Client: The target is a bacterial RNA methyltransferase, possibly just one domain of it, with this sequence: MVYDQNLELAIDGVCNRWRGLKKKSMFGGIGYLLNGNMAFGIWQDHLVVRCGPKPYQECLEKDHTRVFDVTGRVMKGWVMVAPAGWAKTATLKAWMEIGRSFAKTLPPK

The starting binder is a nanobody: QVQLQESGGGLVQPGGSLRLSCAASGTTVSKHNFGWYRQAPGKERELVASIYSNGSTSYAESVEGRFTISRDNVKNTLYLQMNSLKPEDTAMYYCRDYKSYSWGQGTQVTVSS

A model of the two together, with the target as the first chain:
Amino acid sequence: MVYDQNLELAIDGVCNRWRGLKKKSMFGGIGYLLNGNMAFGIWQDHLVVRCGPKPYQECLEKDHTRVFDVTGRVMKGWVMVAPAGWAKTATLKAWMEIGRSFAKTLPPK
Amino acid sequence: QVQLQESGGGLVQPGGSLRLSCAASGTTVSKHNFGWYRQAPGKERELVASIYSNGSTSYAESVEGRFTISRDNVKNTLYLQMNSLKPEDTAMYYCRDYKSYSWGQGTQVTVSS
Repeated sequence: MVYDQNLELAIDGVCNRWRGLKKKSMFGGIGYLLNGNMAFGIWQDHLVVRCGPKPYQECLEKDHTRVFDVTGRVMKGWVMVAPAGWAKTATLKAWMEIGRSFAKTLPPK
Repeated sequence: QVQLQESGGGLVQPGGSLRLSCAASGTTVSKHNFGWYRQAPGKERELVASIYSNGSTSYAESVEGRFTISRDNVKNTLYLQMNSLKPEDTAMYYCRDYKSYSWGQGTQVTVSS
């Protein structure tokens, strides 16, 4: 299993009617792009959230989070959320809204 | 507890080949996802290649066609076959277990005439 399919189903259920969002399959995961800018995604069993620089430290202080460093370096403004942190729909939706809110501040691509 | 030990680095001339090994314990190479990373002097560590539990692979553009990641499930070992080596491939090479996010200690590859 390259990525957690239950997480994909849960994300799709939350964002089914969100406008401007395109799902892009990637090797190793899935990205969800708002007007061409990644808002959140899946890496293995972790939810990836692009929270942006302002909320970054606050997001890292939440339970079940870690830095996003699968590229080899720490990507400031990005966090990963372990399964315990996205297992409940309300908590999953809250994380997805953080990523959506940041992506809305970026120019469309 | 996951332990990863890289080996097989060394000095090689441009155009040469090396095979790196990553012996794993406390994890199973056939059941989890793994990657090779490298860190060149003065640069940030970068992902070079990944292998997934289903056997699929991915590569950084800079090494695609020259490097091959593979595994031996009996020996519980990852490999990175590096062909057509260039001076810019000079780096410390690390393997990484994506389940625990553990790193190995690294093995040095130096490509120089």

How does it sit on the target?

Consultant: Every structure and binding outcome here is a prediction from a modelled interface, not a measurement. Numbering is sequential along each chain, rather than following an antibody scheme.

The binder's framework meets a target loop: Y37 hydrogen-bonds to the backbone of target V70, L47 makes a backbone hydrogen bond with target T71, and E44 and R45 rest against target R73 and G72. In CDR1, N33 hydrogen-bonds to target Q44. CDR2 covers target M1, V2, F27 and G28. In CDR3, R96 forms a salt bridge with target D69, Y98 lies against target W43, and Y101 against target R66 and M80.

Client: The first trial is Y52R. Is that predicted to be the better binder?

Consultant: No, it is predicted to be far worse. The binder's Y52 lies against target V2, F27 and G28, and with arginine there is no reliable pose. A long, charged side chain probably suits that nonpolar patch poorly. The starting design stays.

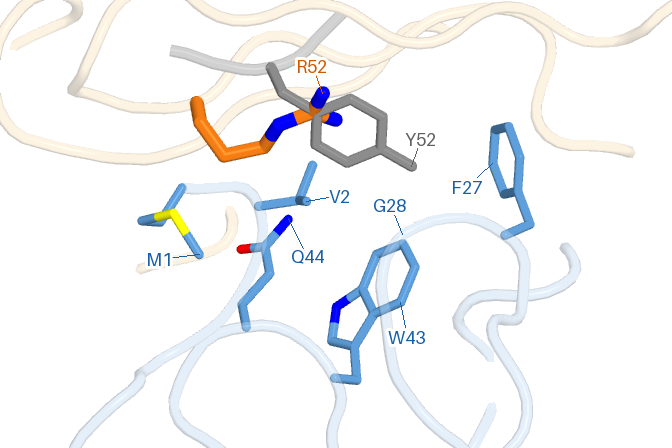
Y52R near target V2, F27 and G28, with the old side chain gray, the new one orange and target residues blue. Here and below, any dashes link polar atoms that lie close in one sampled model; some don't hold up in repeat predictions, and the text doesn't count them.

Client: Will the target be bound less tightly after N33R+Y101N?

Consultant: Yes, much less tightly in the prediction, so both changes are dropped. They replace the binder's hydrogen-bond partner for target Q44 and the ring against target R66 and M80. The model finds no convincing placement, and either change could be responsible.

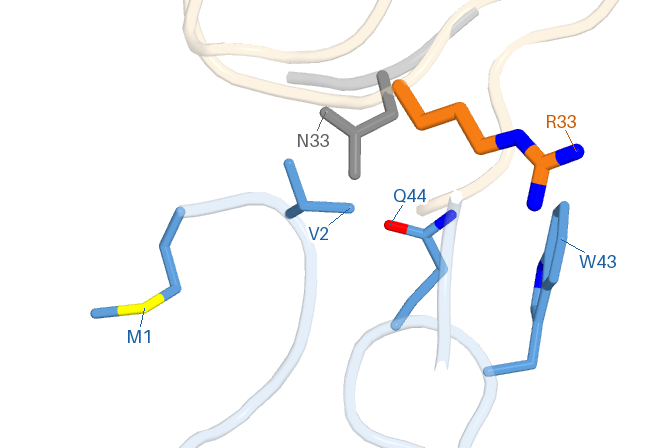
N33R, laid onto the earlier pose, near target W43 and Q44.

Client: If we introduce V29I+S100G, should we expect improvement?

Consultant: No, expect a steep decline. Neither original residue touches the target consistently, so lost contacts do not explain why the pose becomes uncertain. The changes might disturb the binder's loop shapes, and neither is kept.

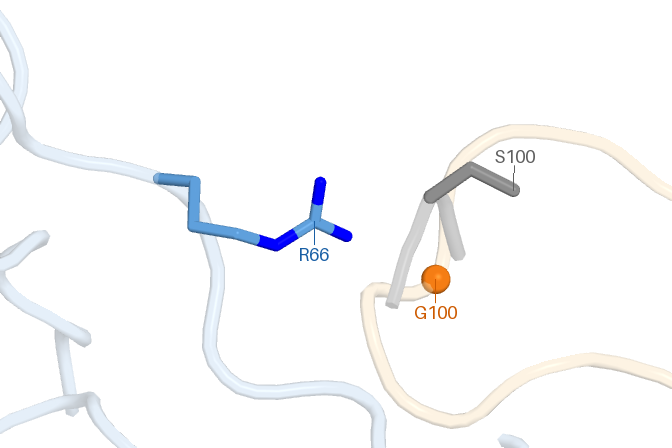
S100G, laid onto the earlier pose, near target R66.

Client: Does N33V gain or lose affinity?

Consultant: It loses a great deal of predicted affinity and is set aside. Valine cannot make the asparagine's side-chain hydrogen bond to target Q44, and no dependable pose emerges. Arginine here also fared badly, though in a pair, so the site may need a compact polar group.

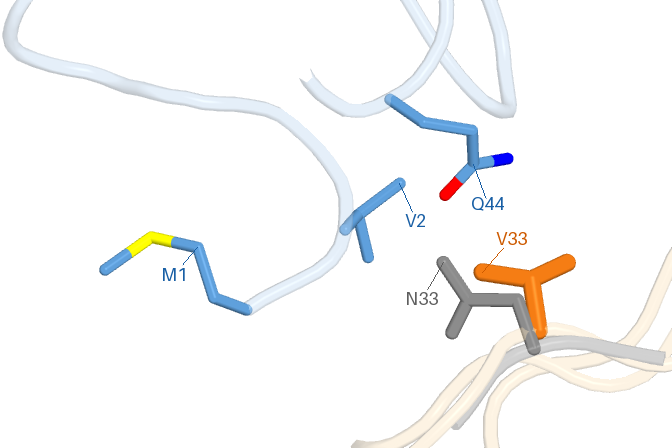
N33V, laid onto the earlier pose, near target M1, V2 and Q44.

Client: Is the S58P+Y101W version a better binder than the starting design?

Consultant: Yes, it is the better binder in the prediction and becomes the best design so far. The binder's P58 rests on target F27, as the serine did. W101 keeps the tyrosine's contacts with target R66 and M80 and also reaches target W43, H46 and V70. The larger ring plausibly fills that surface better, but proline may contribute by stiffening the backbone, so the credit stays with the pair.

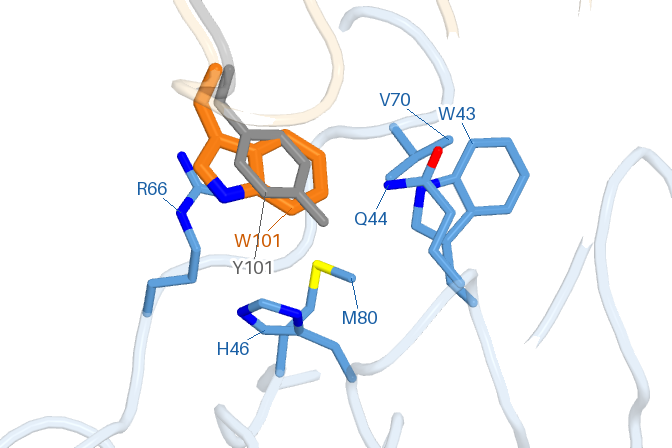
Y101W among target W43, H46, R66, V70 and M80.

Client: Is adding S50D predicted to give a better binder?

Consultant: Yes, it is predicted better, and it is carried forward. Serine and aspartate both merely graze target F27. Nearby, the binder's Y52 gains contact with target Q44 and loses target G28. The benefit may come from repositioning neighbours, as the aspartate's own contacts do not explain it.

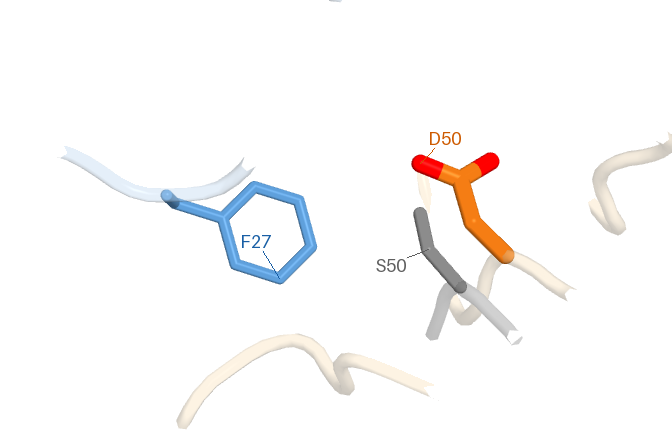
S50D beside target F27.

Client: Will D50F loosen the hold on the target?

Consultant: Yes, the modelled hold is far weaker, so D50 stays. Phenylalanine reaches target W43, which the aspartate does not, but the binder's Y52 loses target Q44. The ring may crowd its neighbours. An added hydrophobic contact does not guarantee a better interface.

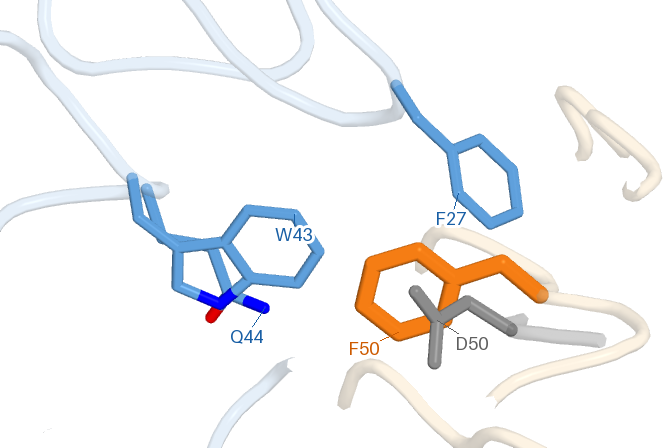
D50F near target F27, W43 and Q44.

Client: Should we expect Y59R to improve the binder?

Consultant: No, expect no meaningful change. The tyrosine only brushes target F27, and arginine makes no lasting contact, which suggests a peripheral position. The best design so far keeps Y59.

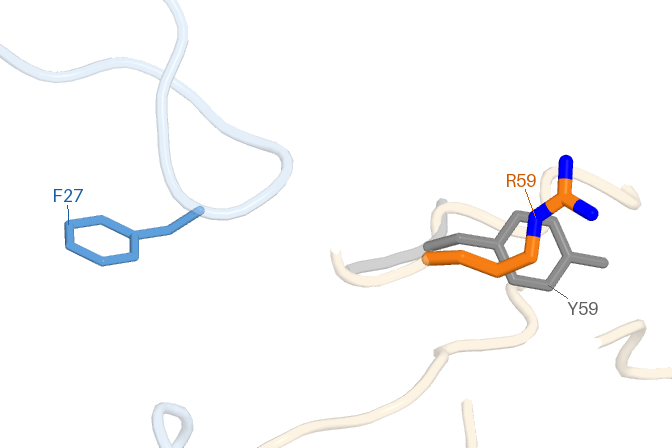
Y59R near target F27.

Client: Does D50S+N54S gain or lose affinity?

Consultant: It loses predicted affinity and is not kept. Binder position 50 still grazes target F27, while position 54 goes from brushing target M1 and V2 to brushing only V2. Contact with target Q44 passes from the binder's Y52 to its Y98. Undoing the helpful S50D is a plausible cause, though N54S may share the blame.

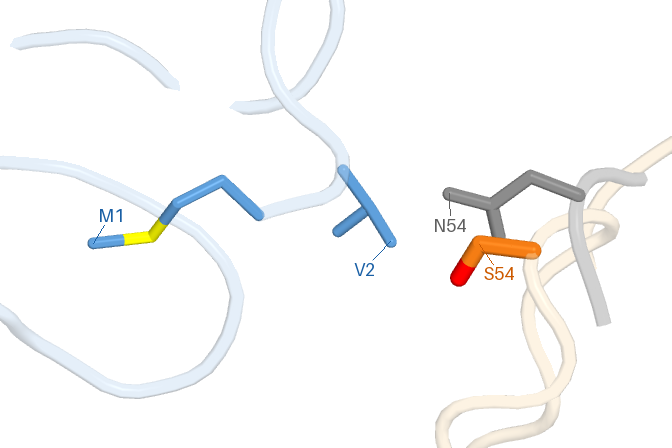
N54S near target M1 and V2.

Client: Is the Y52F version better than the best design so far?

Consultant: No, they are predicted to be on par, and Y52 stays. Both rings lie against target V2 and Q44, so the tyrosine's hydroxyl appears to add little.

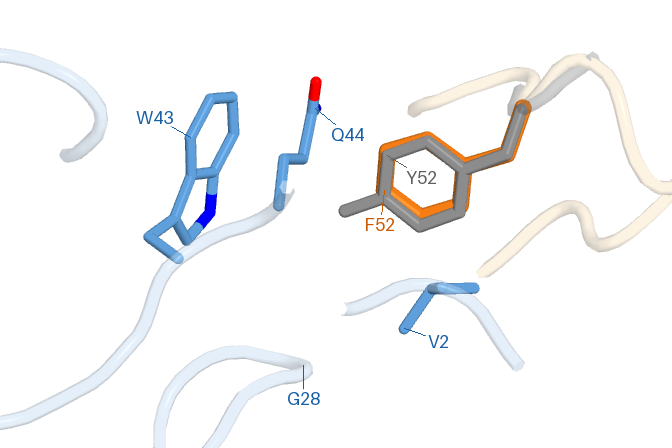
Y52F near target V2, G28, W43 and Q44.

Client: Is Y59L+R96N predicted to be the better binder?

Consultant: No, it is predicted far worse, with no trustworthy pose, and is dropped. The binder's R96 forms a salt bridge and a backbone hydrogen bond with target D69, despite the positive target R66 nearby. Short, neutral asparagine cannot replace that charge pairing. Since position 59 tolerated arginine, R96N is the likelier cause, but this trial does not isolate it.

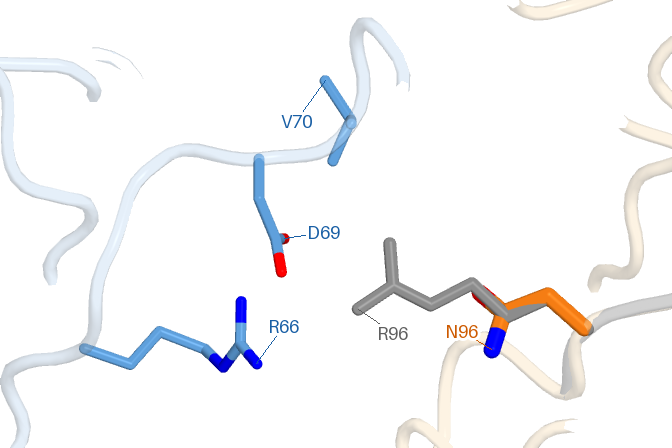
R96N, laid onto the earlier pose, near target R66, D69 and V70.

Client: Will the target be bound less tightly after Y52W?

Consultant: Yes, less tightly according to the model, so the change is not kept. Tryptophan retains the tyrosine's contacts with target V2 and Q44 and adds target G28. The contacts do not explain the decline, though the larger ring may fit awkwardly.

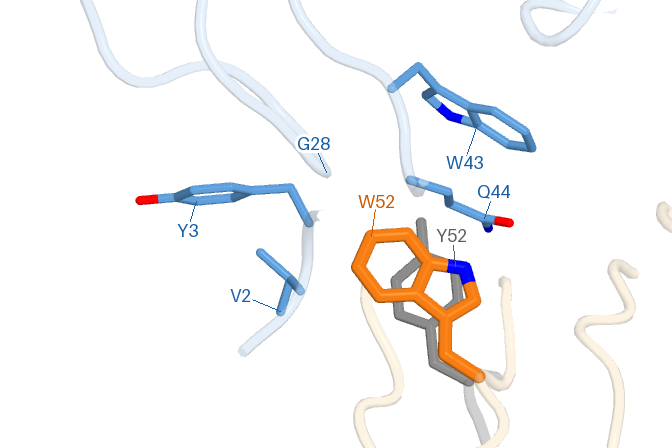
Y52W near target V2, Y3, G28, W43 and Q44.

Client: If we introduce Y52S, should we expect improvement?

Consultant: No, expect about the same binding, which leaves the best design so far unchanged. Serine gives up the ring's contact with target Q44 and only skims target V2. Apparently this binder position does not need a ring.

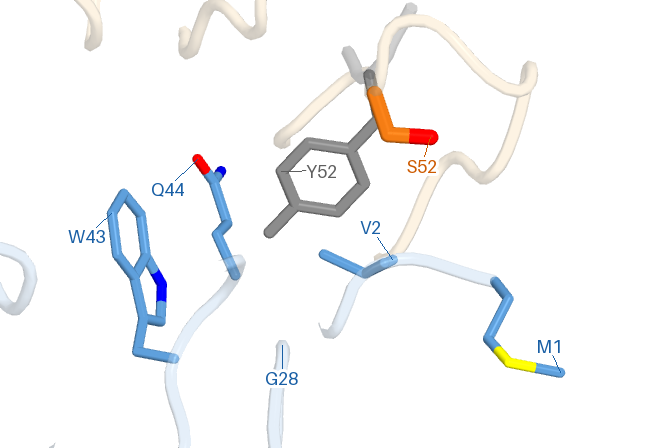
Y52S near target M1, V2, G28, W43 and Q44.

Client: Does R96Y+Y98R gain or lose affinity?

Consultant: It loses heavily in predicted affinity, and neither change is kept. The pair removes the binder's positive charge beside target D69 and its ring against target W43, and the model cannot settle on a pose. An arginine two positions along does not seem to compensate, though the two effects cannot be separated.

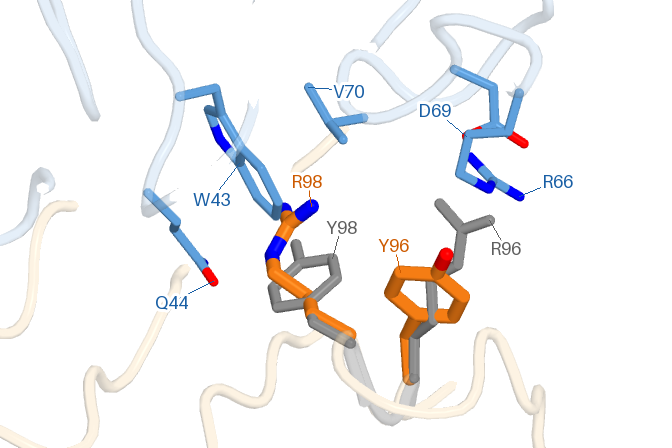
R96Y+Y98R, laid onto the earlier pose, near target W43, R66 and D69.

Client: Is the Y52T version a better binder than the best design so far?

Consultant: Yes, it is the better binder in the model and takes over. Threonine keeps contact with target V2 and gives up target Q44, while the binder's S56 and P58 now also meet V2. A small side chain may let CDR2 close around that valine. Serine only skimmed it and brought no gain, so threonine's extra methyl group probably matters.

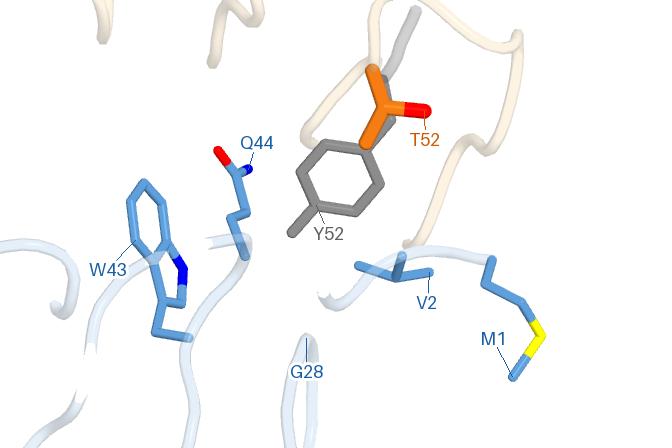
Y52T near target M1, V2, G28, W43 and Q44.

Client: Is S56D+Y98N predicted to be the better binder?

Consultant: No, it is predicted far worse and is dropped. The binder's S56 rests on target V2, and its Y98 on target W43 and Q44, but the variant has no credible pose. A charge beside the valine or the loss of the ring could each account for that.

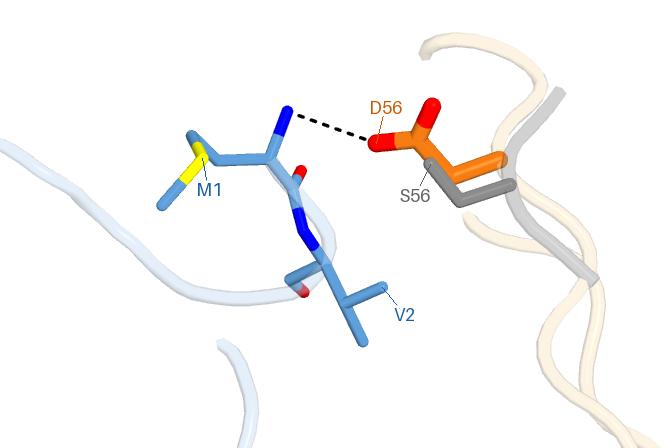
S56D near target M1 and V2.

Client: Which design comes out best overall?

Consultant: The one carrying S50D+Y52T+S58P+Y101W. It is predicted to bind far better than the start, with a confidently modelled interface. Its sequence is: QVQLQESGGGLVQPGGSLRLSCAASGTTVSKHNFGWYRQAPGKERELVADITSNGSTPYAESVEGRFTISRDNVKNTLYLQMNSLKPEDTAMYYCRDYKSWSWGQGTQVTVSS

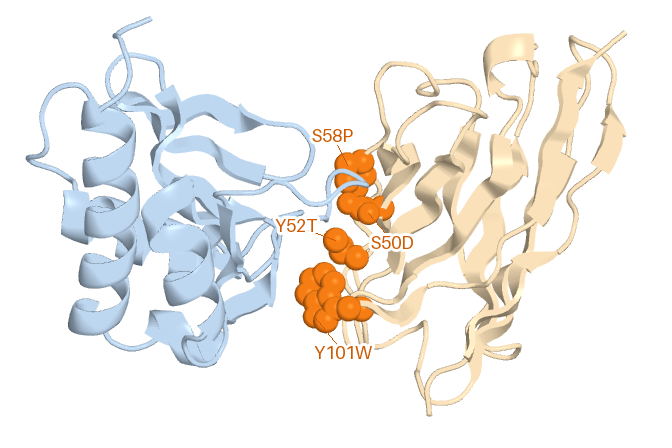
The whole final complex, target pale blue and binder pale orange, with side chains that differ from the start as orange spheres.

Client: What does this target want from a binder?

Consultant: The predictions favor keeping the binder's N33 as a compact hydrogen-bond partner for target Q44. In CDR3, they favor a positive R96 facing target D69, an aromatic Y98 against target W43 and Q44, and a broad W101 across target W43, H46, R66, V70 and M80. The evidence for those three comes from paired changes.

In CDR2, they favor compact side chains: D50, then T52, S56 and P58 gathered around target V2, with P58 also on target F27 and N54 hydrogen-bonded to the backbone of target M1. The framework's Y37, E44, R45 and L47 hold the target loop from V70 to R73, including a salt bridge from E44 to target R73, although no trial tests them.

The predictions argue against valine at binder position 33, phenylalanine at 50, and arginine or tryptophan at 52. They also suggest caution in removing the charge at 96 or the rings at 98 and 101, and in altering loop residues simply because they make no steady contact.